# Side-chain swaps in a nanobody against a GntR-type protein

The target is an HTH gntR-type domain-containing protein from Actinomycetes.

Target sequence: MNFQPDAEIDHEGPVTPYQQLAGILRARIKRGDWQPNRAISSETQLVQQYGLARTTVRRAIAVLVEEGLVFTVPQRGTYVAPQPEGSDGE

Starting nanobody, numbered sequentially along the chain: QVQLQESGGGLVQAGGSLRLSCAASGRTSGIYTMGWFRKAPGKEREFVAAIFLKTGSTYYADSVKGRFAFSRDNAKNTVYLQMNSLKPEDTAVYYCVALGVERDDDGGLQLFDYWGQGTQVTVSS

Backbone model:
């Protein structure tokens, strides 16, 4: 699913809001809105920006964590993960 | 669901070293990040160090860079914080934390965070 980094949540479509937010945030990371090892918007900021419940925002973040695109630091925020360069060495 | 056991704290003279340990047990398969925070009296809780377990990448607060080193033992689900060149301002309760994802009863992904009880580090001048 390809999302634009400046897309808004479509509450009427078949893709759930948390999947849409995950896609939007992925696109924003790819665009360079946040650099590796820098925090993305806080959960509170994402709630306010996208008009979503905190549980929905946290679920979107969980998708990105599972994909390895971000990691969380407690009470500091969610950070863009550095890309692994050694994929050939599997 | 995850239990964290810190150890290795104590009293040390300035310039000395300590090694903190944090062992995770329980449902550890969903943990992607482990880290250390500290709380000194009269100060807010402060980030110290974290490791992103998938890549082994480590992250440090500027105040501890070059003095503290993170490591792990994957076989034991244990992380270590080697603290060298300790200063009185490093005096704090150090907390281990584990973060990750798990599936809830409905099969959806959820974030979790678990905190240890803390271990006291005291650095005398």
């Amino acid at each position: 699913m390809n999302f634009q980094p400046d897309a808004e949540i479509d509450h009427e479509g078949p893709v759930t809001p948390y999947q849409q937010l995950a896609g939007i945030l992925r696109a924003r990371i790819k665009r360079g809105d946040w650099q590796p090892n820098r925090a993305i918007s806080s959960e509170t900021q994402l709630v306010q920006q996208y008009g979503l419940a905190r549980t929905t925002v946290r679920r979107a973040i969980a998708v990105l964590v599972e994909e390895g695109l971000v990691f969380t630091v407690p009470q500091r925020g969610t950070y863009v993960a550095p890309q692994p360069e050694g994929s050939d060495g599997e | 669901q995850v239990q964290l056991q810190e150890s290795g704290g104590g009293l040390v003279q300035a310039g000395g070293s300590l090694r903190l340990s944090c062992a995770a047990s329980g449902r550890t398969s969903g943990i992607y990040t482990m880290g250390w925070f500290r709380k000194a009296p009269g100060k807010e809780r402060e980030f110290v160090a974290a490791i992103f377990l998938k890549t082994g990448s480590t992250y440090y607060a500027d105040s501890v860079k070059g003095r503290f080193a993170f490591s792990r033992d994957n076989a034991k689900n244990t992380v270590y914080l080697q603290m060298n060149s300790l200063k009185p301002e490093d005096t704090a309760v150090y907390y281990c934390v584990a973060l990750g994802v798990e599936r809830d009863d409905d099969g959806g992904l959820q974030l979790f965070d678990y905190w240890g009880q803390g271990t006291q580090v005291t650095v005398s001048s």

Every structure and effect here is computed rather than measured, the effects by comparing predicted interfaces.

1. Following Leu99Ile, predicted binding is essentially unaltered, so the starting nanobody remains the template, the best design so far. This CDR3 side chain moves from target Pro74 to Phe71, while binder Tyr32 gains a hydrogen bond to target Glu66 and binder Leu111 reaches target Thr72. The contacts rearrange for no net gain.

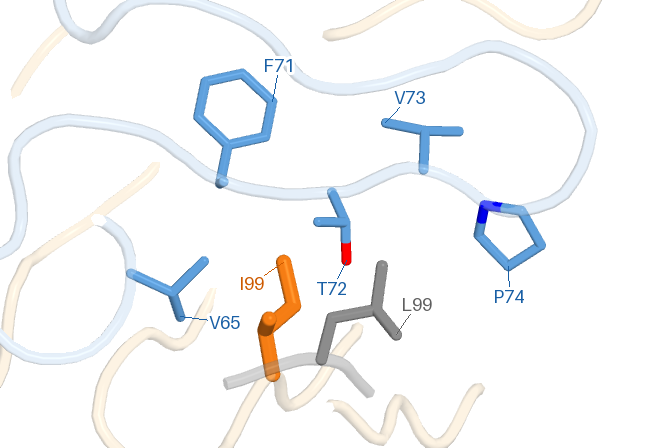
Leu99Ile, with the old side chain gray, the new one orange and target residues, including Phe71 and Pro74, blue. Only one of the repeated predictions is pictured each time, with dashes for its possible hydrogen bonds; the text goes by what most predictions agree on, which may be fewer bonds.

2. When Tyr32Phe/Leu111Phe is applied, binding is expected to weaken. In the template, Tyr32 of CDR1 rests on target Val65, and Leu111 of CDR3 sits against the target helix at Arg58, Ile61, Ala62 and Val65. The variant cannot be placed reliably, and either the lost hydroxyl or the bulkier ring could be responsible.

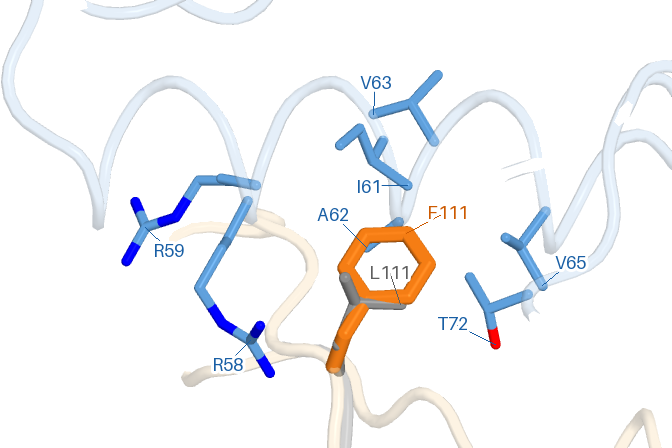
Leu111Phe laid onto the template's pose, beside target Arg58, Ile61, Ala62 and Val65.

3. Leu111Gly, applied to the template, yields a looser predicted binder. Glycine removes the whole side chain that lies against the target helix, and no dependable binding mode emerges. The leucine probably acts as a hydrophobic anchor.

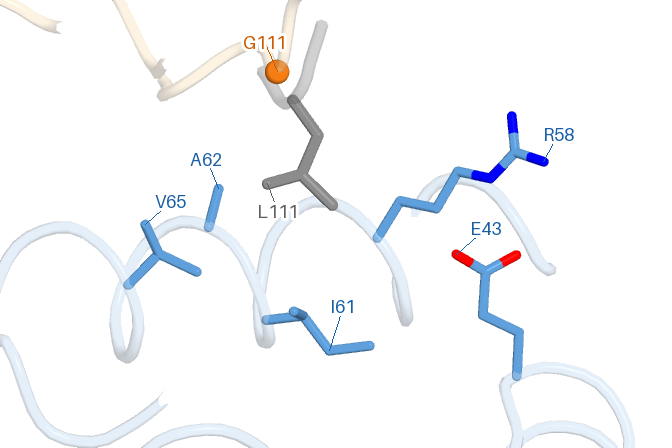
Leu111Gly with target Arg58, Ile61, Ala62 and Val65.

4. Following Leu111Asn, modelled binding is reduced, and the nanobody's placement is uncertain. Asparagine is close to leucine in size, which suggests that filling the space is insufficient: a polar amide is a poor partner for target Ile61, Ala62 and Val65.

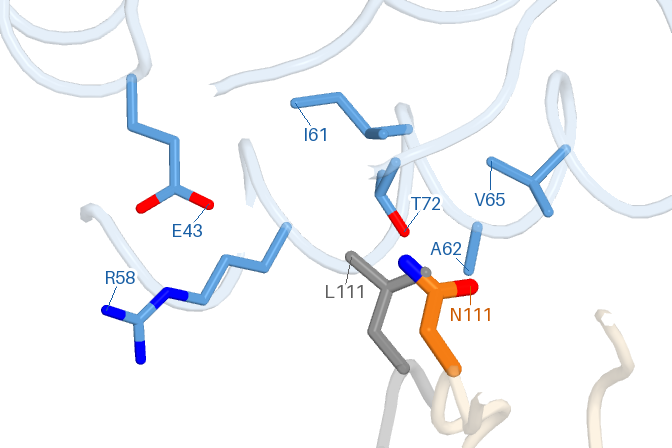
Leu111Asn with target Ile61, Ala62, Val65 and Thr72.

5. With Phe52Gly, the predicted hold on the target weakens. The template's CDR2 ring covers target Gly68, Phe71 and Ala81, and without it the complex has no well-defined arrangement. This looks like a second anchor, although glycine may also loosen the loop.

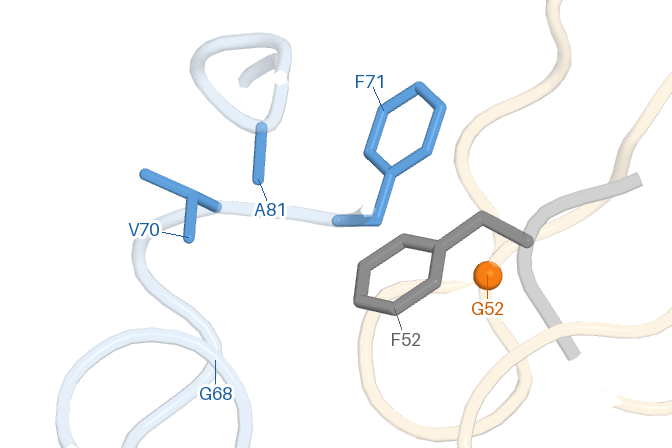
Phe52Gly with target Gly68, Phe71 and Ala81.

6. Phe52Ala gives what is computed to be a looser binder, again with an unsettled orientation. Alanine lacks glycine's flexibility, so the likelier explanation for both results is the missing ring against target Phe71 and its neighbours.

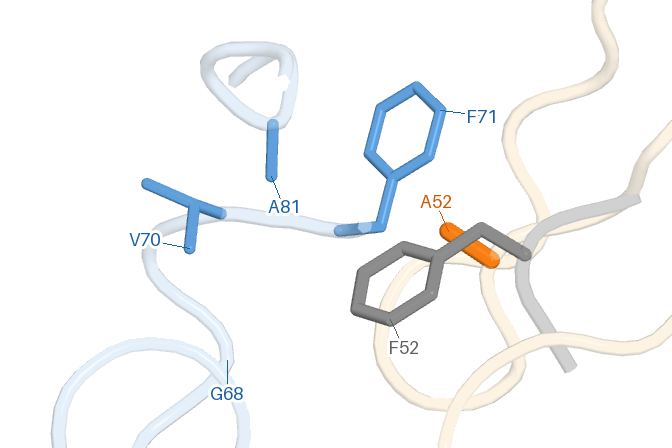
Phe52Ala with target Gly68, Val70, Phe71 and Ala81.

7. After Ser57Phe, predicted binding is about the same, and the template stays. The CDR2 serine only grazes target Pro82, whereas phenylalanine lies against both Pro82 and Asn37. Extra contact with these target loops apparently adds little.

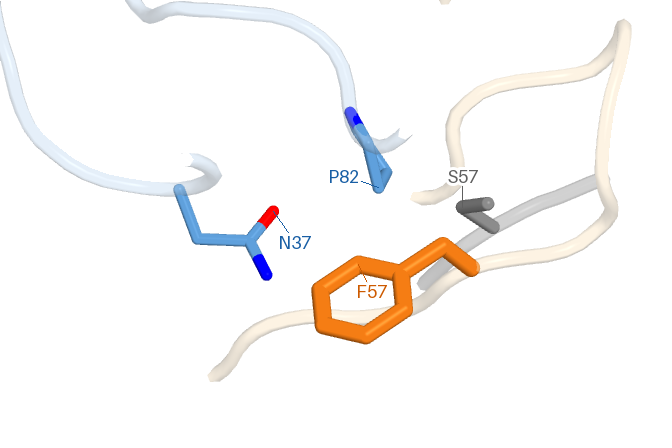
Ser57Phe with target Asn37 and Pro82.

8. When Ser57Val/Leu109Gln is applied, the interaction is expected to weaken. Binder Ser57 is marginal at target Pro82, but Leu109 in CDR3 lies along target Ala62, Val63 and Glu66. A polar glutamine on that largely nonpolar patch is the natural suspect, though the swaps are not separated and the new contacts cannot be trusted.

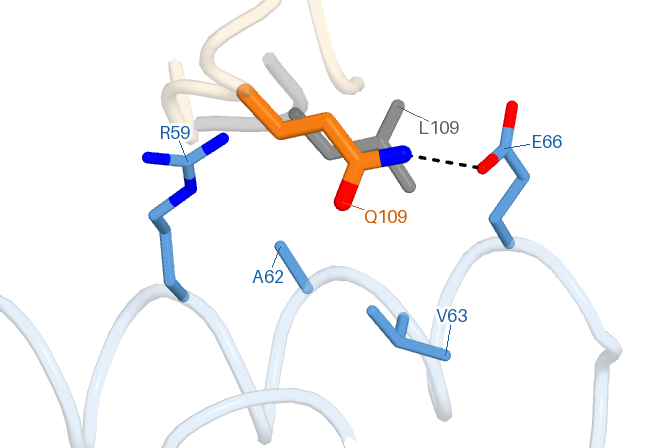
Leu109Gln with target Ala62, Val63 and Glu66.

9. Gly108Tyr yields a tighter predicted binder and becomes the template. Glycine hardly reaches target Arg59, while tyrosine lies against both Arg59 and Tyr18, and binder Phe52 also picks up target Pro82. An aromatic ring pairs well with arginine and with another ring, and here it plausibly extends the area CDR3 covers.

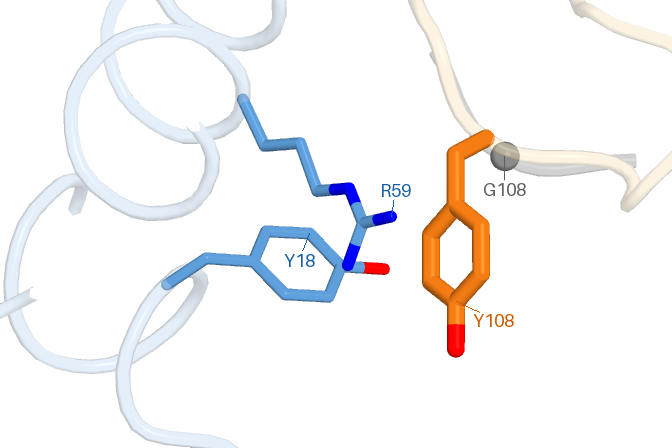
Gly108Tyr with target Tyr18 and Arg59.

10. Following Thr55Val/Asp113Asn, computed binding is much as before, and neither swap is kept. Binder position 55 loses its contact with target Pro84, while position 113, previously without a stable partner, meets target Pro74. The two changes may cancel, or both may matter little.

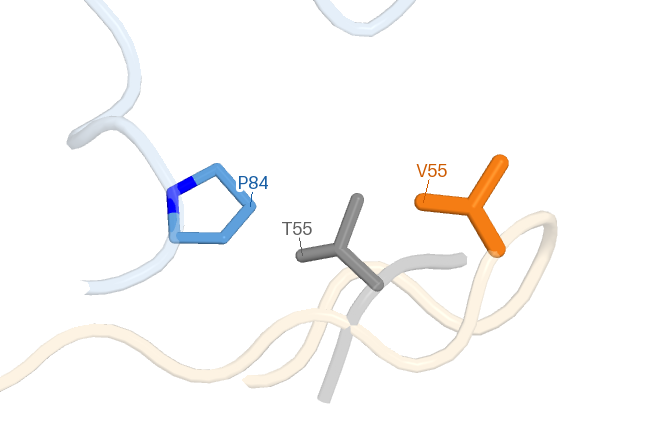
Thr55Val with target Pro84.

11. When Asp113Glu is introduced, binding is predicted to weaken. The longer side chain reaches target Pro74, where aspartate has no lasting contact, and target Pro82 passes from binder Phe52 to binder Tyr59. Bringing a carboxylate against a nonpolar proline may cost more in lost hydration than the contact returns.

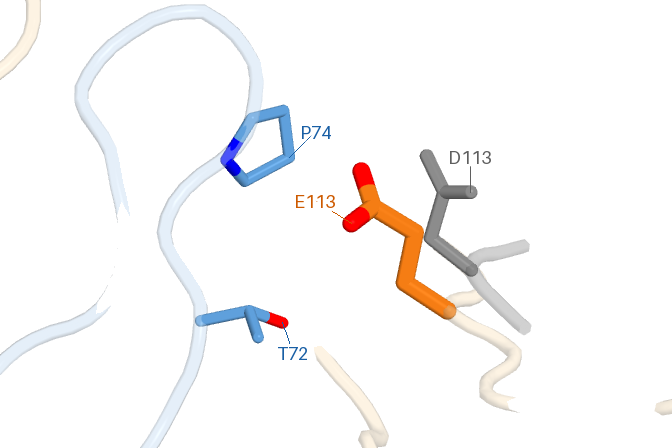
Asp113Glu with target Thr72 and Pro74.

12. Leu111Asp produces a far looser binder in the prediction, with no reliable docking. In the current template the leucine touches target Ala62, Val65 and Thr72. Burying a charge there is probably costlier still than burying asparagine, and nearby target Arg58 evidently does not rescue it.

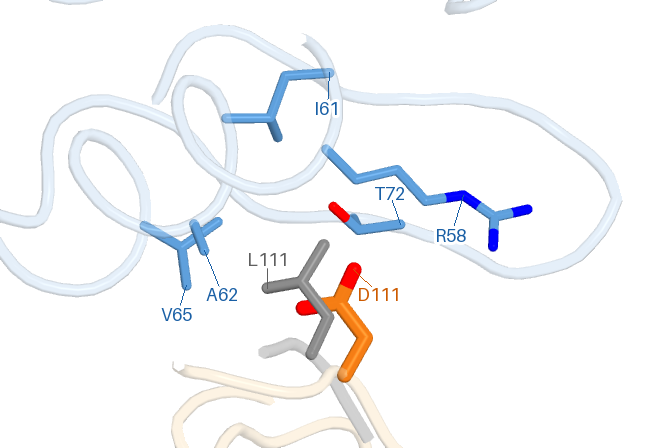
Leu111Asp with target Arg58, Ala62, Val65 and Thr72.

13. Following Val101Ile, modelled binding is reduced. The CDR3 valine fits against target Ala62, Val65 and Glu66, and isoleucine adds only a methylene. That suggests a site with little spare room, but the variant's geometry is too uncertain to show a clash.

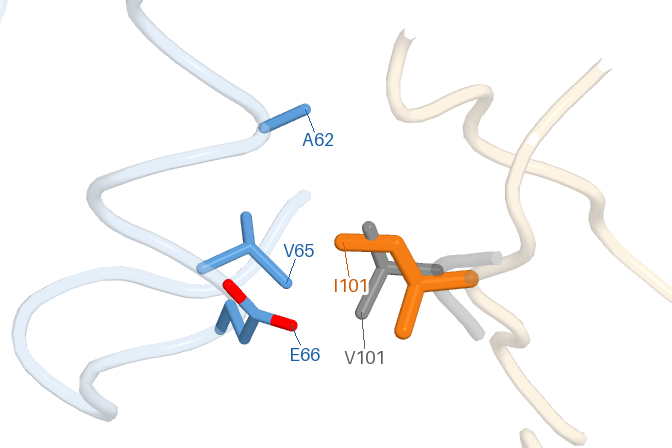
Val101Ile with target Ala62, Val65 and Glu66.

14. When Tyr32Lys is applied, binding is expected to strengthen, and this design becomes the template. The tyrosine's contact with target Val65 gives way to a salt bridge from lysine to target Glu66. Pairing with that acidic side chain on the helix is the likely source of the gain.

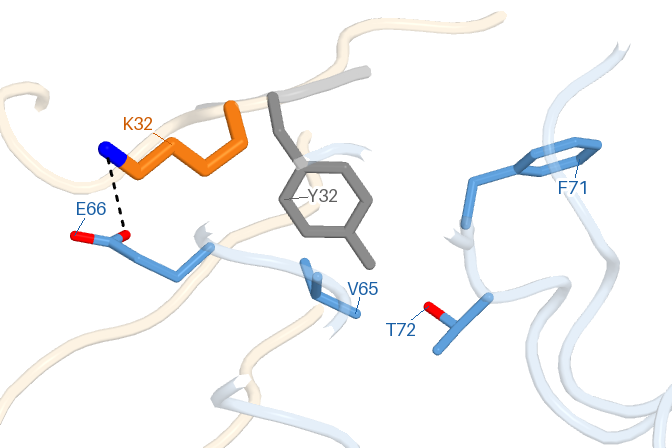
Tyr32Lys with target Val65 and Glu66.

15. Phe112Tyr, applied to this template, yields a looser predicted binder. Neither ring engages the target consistently, yet binder Val101 loses target Ala62 and Glu66, and binder Leu111 loses target Thr72. The effect seems indirect, perhaps because the added hydroxyl shifts how CDR3 sits.

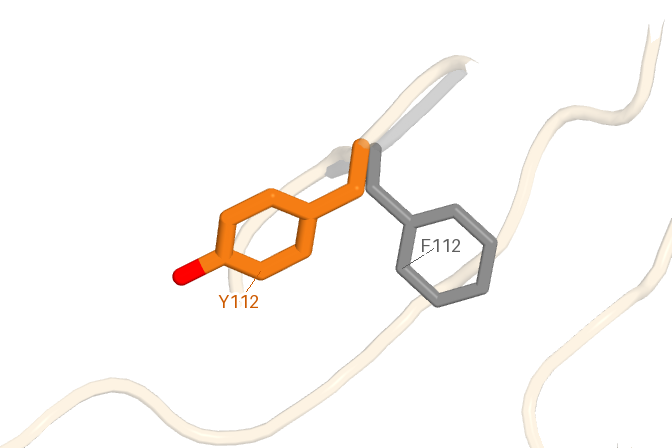
Phe112Tyr, with no target residue close enough to draw.

16. After Thr55Asn, predicted binding is effectively unchanged, and the template keeps threonine. Neither side chain holds a persistent contact with the target in this background, consistent with a peripheral position.

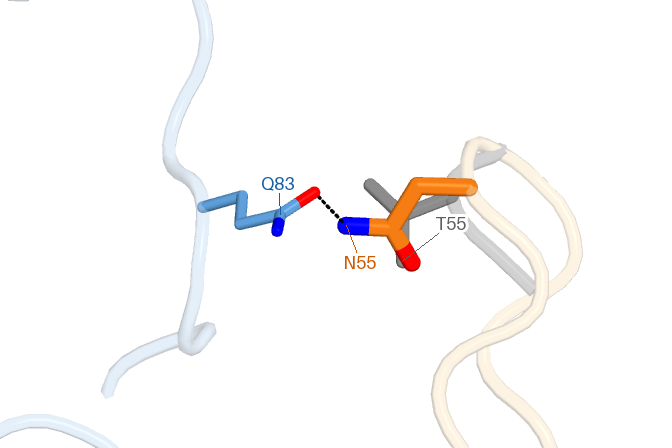
Thr55Asn near target Gln83, with the template laid onto the new pose.

17. With Lys32Arg/Phe52Tyr, the modelled interaction strengthens, and both swaps enter the template. Arg32 rests on target Val65, giving up the lysine's salt bridge to Glu66. Tyr52 keeps the ring against target Phe71 and Ala81, adds Pro82 and hydrogen-bonds to the backbone of Gly68, while binder Thr55 regains target Pro84. The new hydrogen bond is an attractive explanation, but neither swap is tested alone.

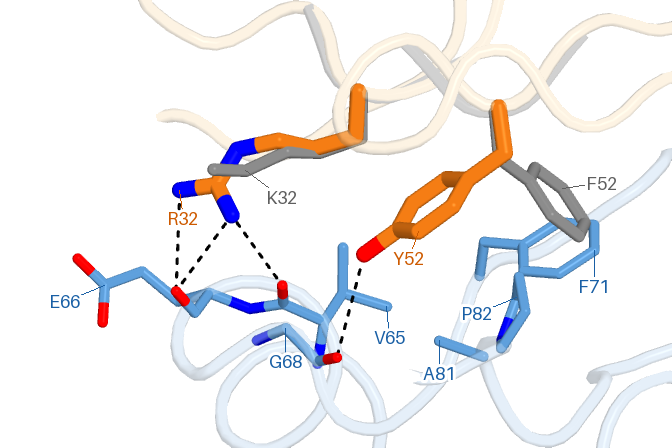
Lys32Arg/Phe52Tyr with target Val65, Glu66, Gly68 and Phe71, the earlier binder laid onto the new pose.

18. Thr55Gly/Tyr108Arg gives a binder predicted to be looser, and is not kept. Gly55 loses target Pro84, and Arg108 loses target Tyr18 while staying against target Arg59, which puts two positive charges together. Binder Phe37 gains contact with target Gln75 and binder Arg103 forms a salt bridge with target Glu66, but these do not compensate. Repulsion is a plausible cause, although the glycine may contribute.

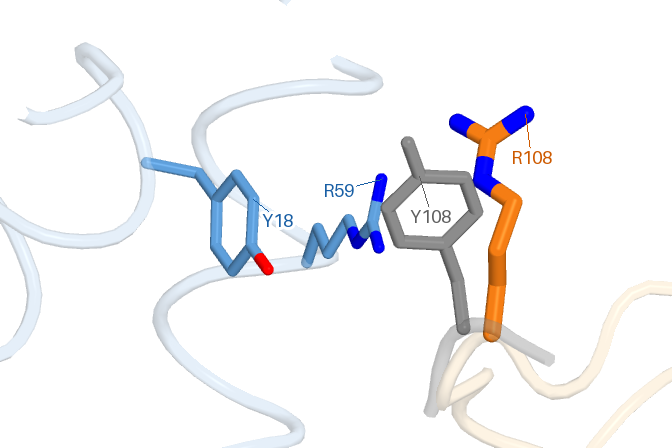
Tyr108Arg with target Tyr18 and Arg59.

The best design overall is design 17, which carries Tyr32Arg/Phe52Tyr/Gly108Tyr relative to the start. It is predicted to bind far better than the starting nanobody, with moderate confidence in the modelled interface.

Final sequence: QVQLQESGGGLVQAGGSLRLSCAASGRTSGIRTMGWFRKAPGKEREFVAAIYLKTGSTYYADSVKGRFAFSRDNAKNTVYLQMNSLKPEDTAVYYCVALGVERDDDGYLQLFDYWGQGTQVTVSS

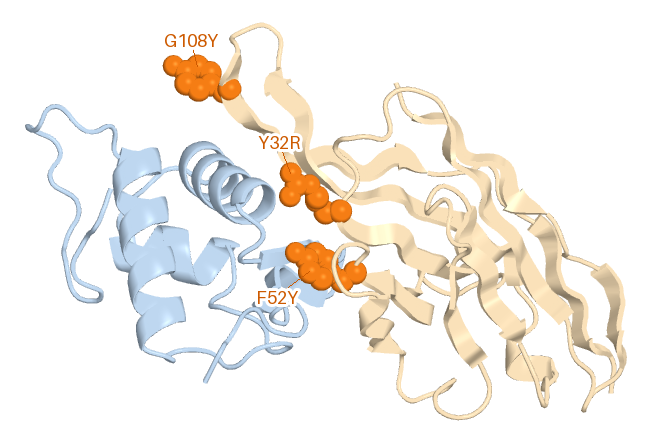
The final complex, with the target pale blue, the binder pale orange and the side chains that differ from the start as orange spheres.

Against this target, the predictions favor aliphatic CDR3 side chains on the helix running from target Arg58 to Glu66: leucine at binder position 111, valine at 101 and probably leucine at 109. They also favor tyrosine at binder position 108, against target Tyr18 and Arg59, and an aromatic ring at 52, over target Phe71 and Ala81. At binder position 32, lysine improves on tyrosine, and the best combination pairs arginine there with Tyr52, which can hydrogen-bond to the target backbone. Binder Phe37, Phe47, Leu99 and Trp115 add contacts around target Val73 and Pro74, and binder Tyr59 hydrogen-bonds to target Asn37, though of these only position 99 is varied, and it tolerates isoleucine.

The predictions disfavor glycine, asparagine and above all aspartate at binder position 111, removal of the ring at 52, and even the modest enlargements Val101Ile, Phe112Tyr and Asp113Glu. A positive charge beside target Arg59 is probably also best avoided, while the swaps tried at binder positions 55 and 57 bring no evident benefit.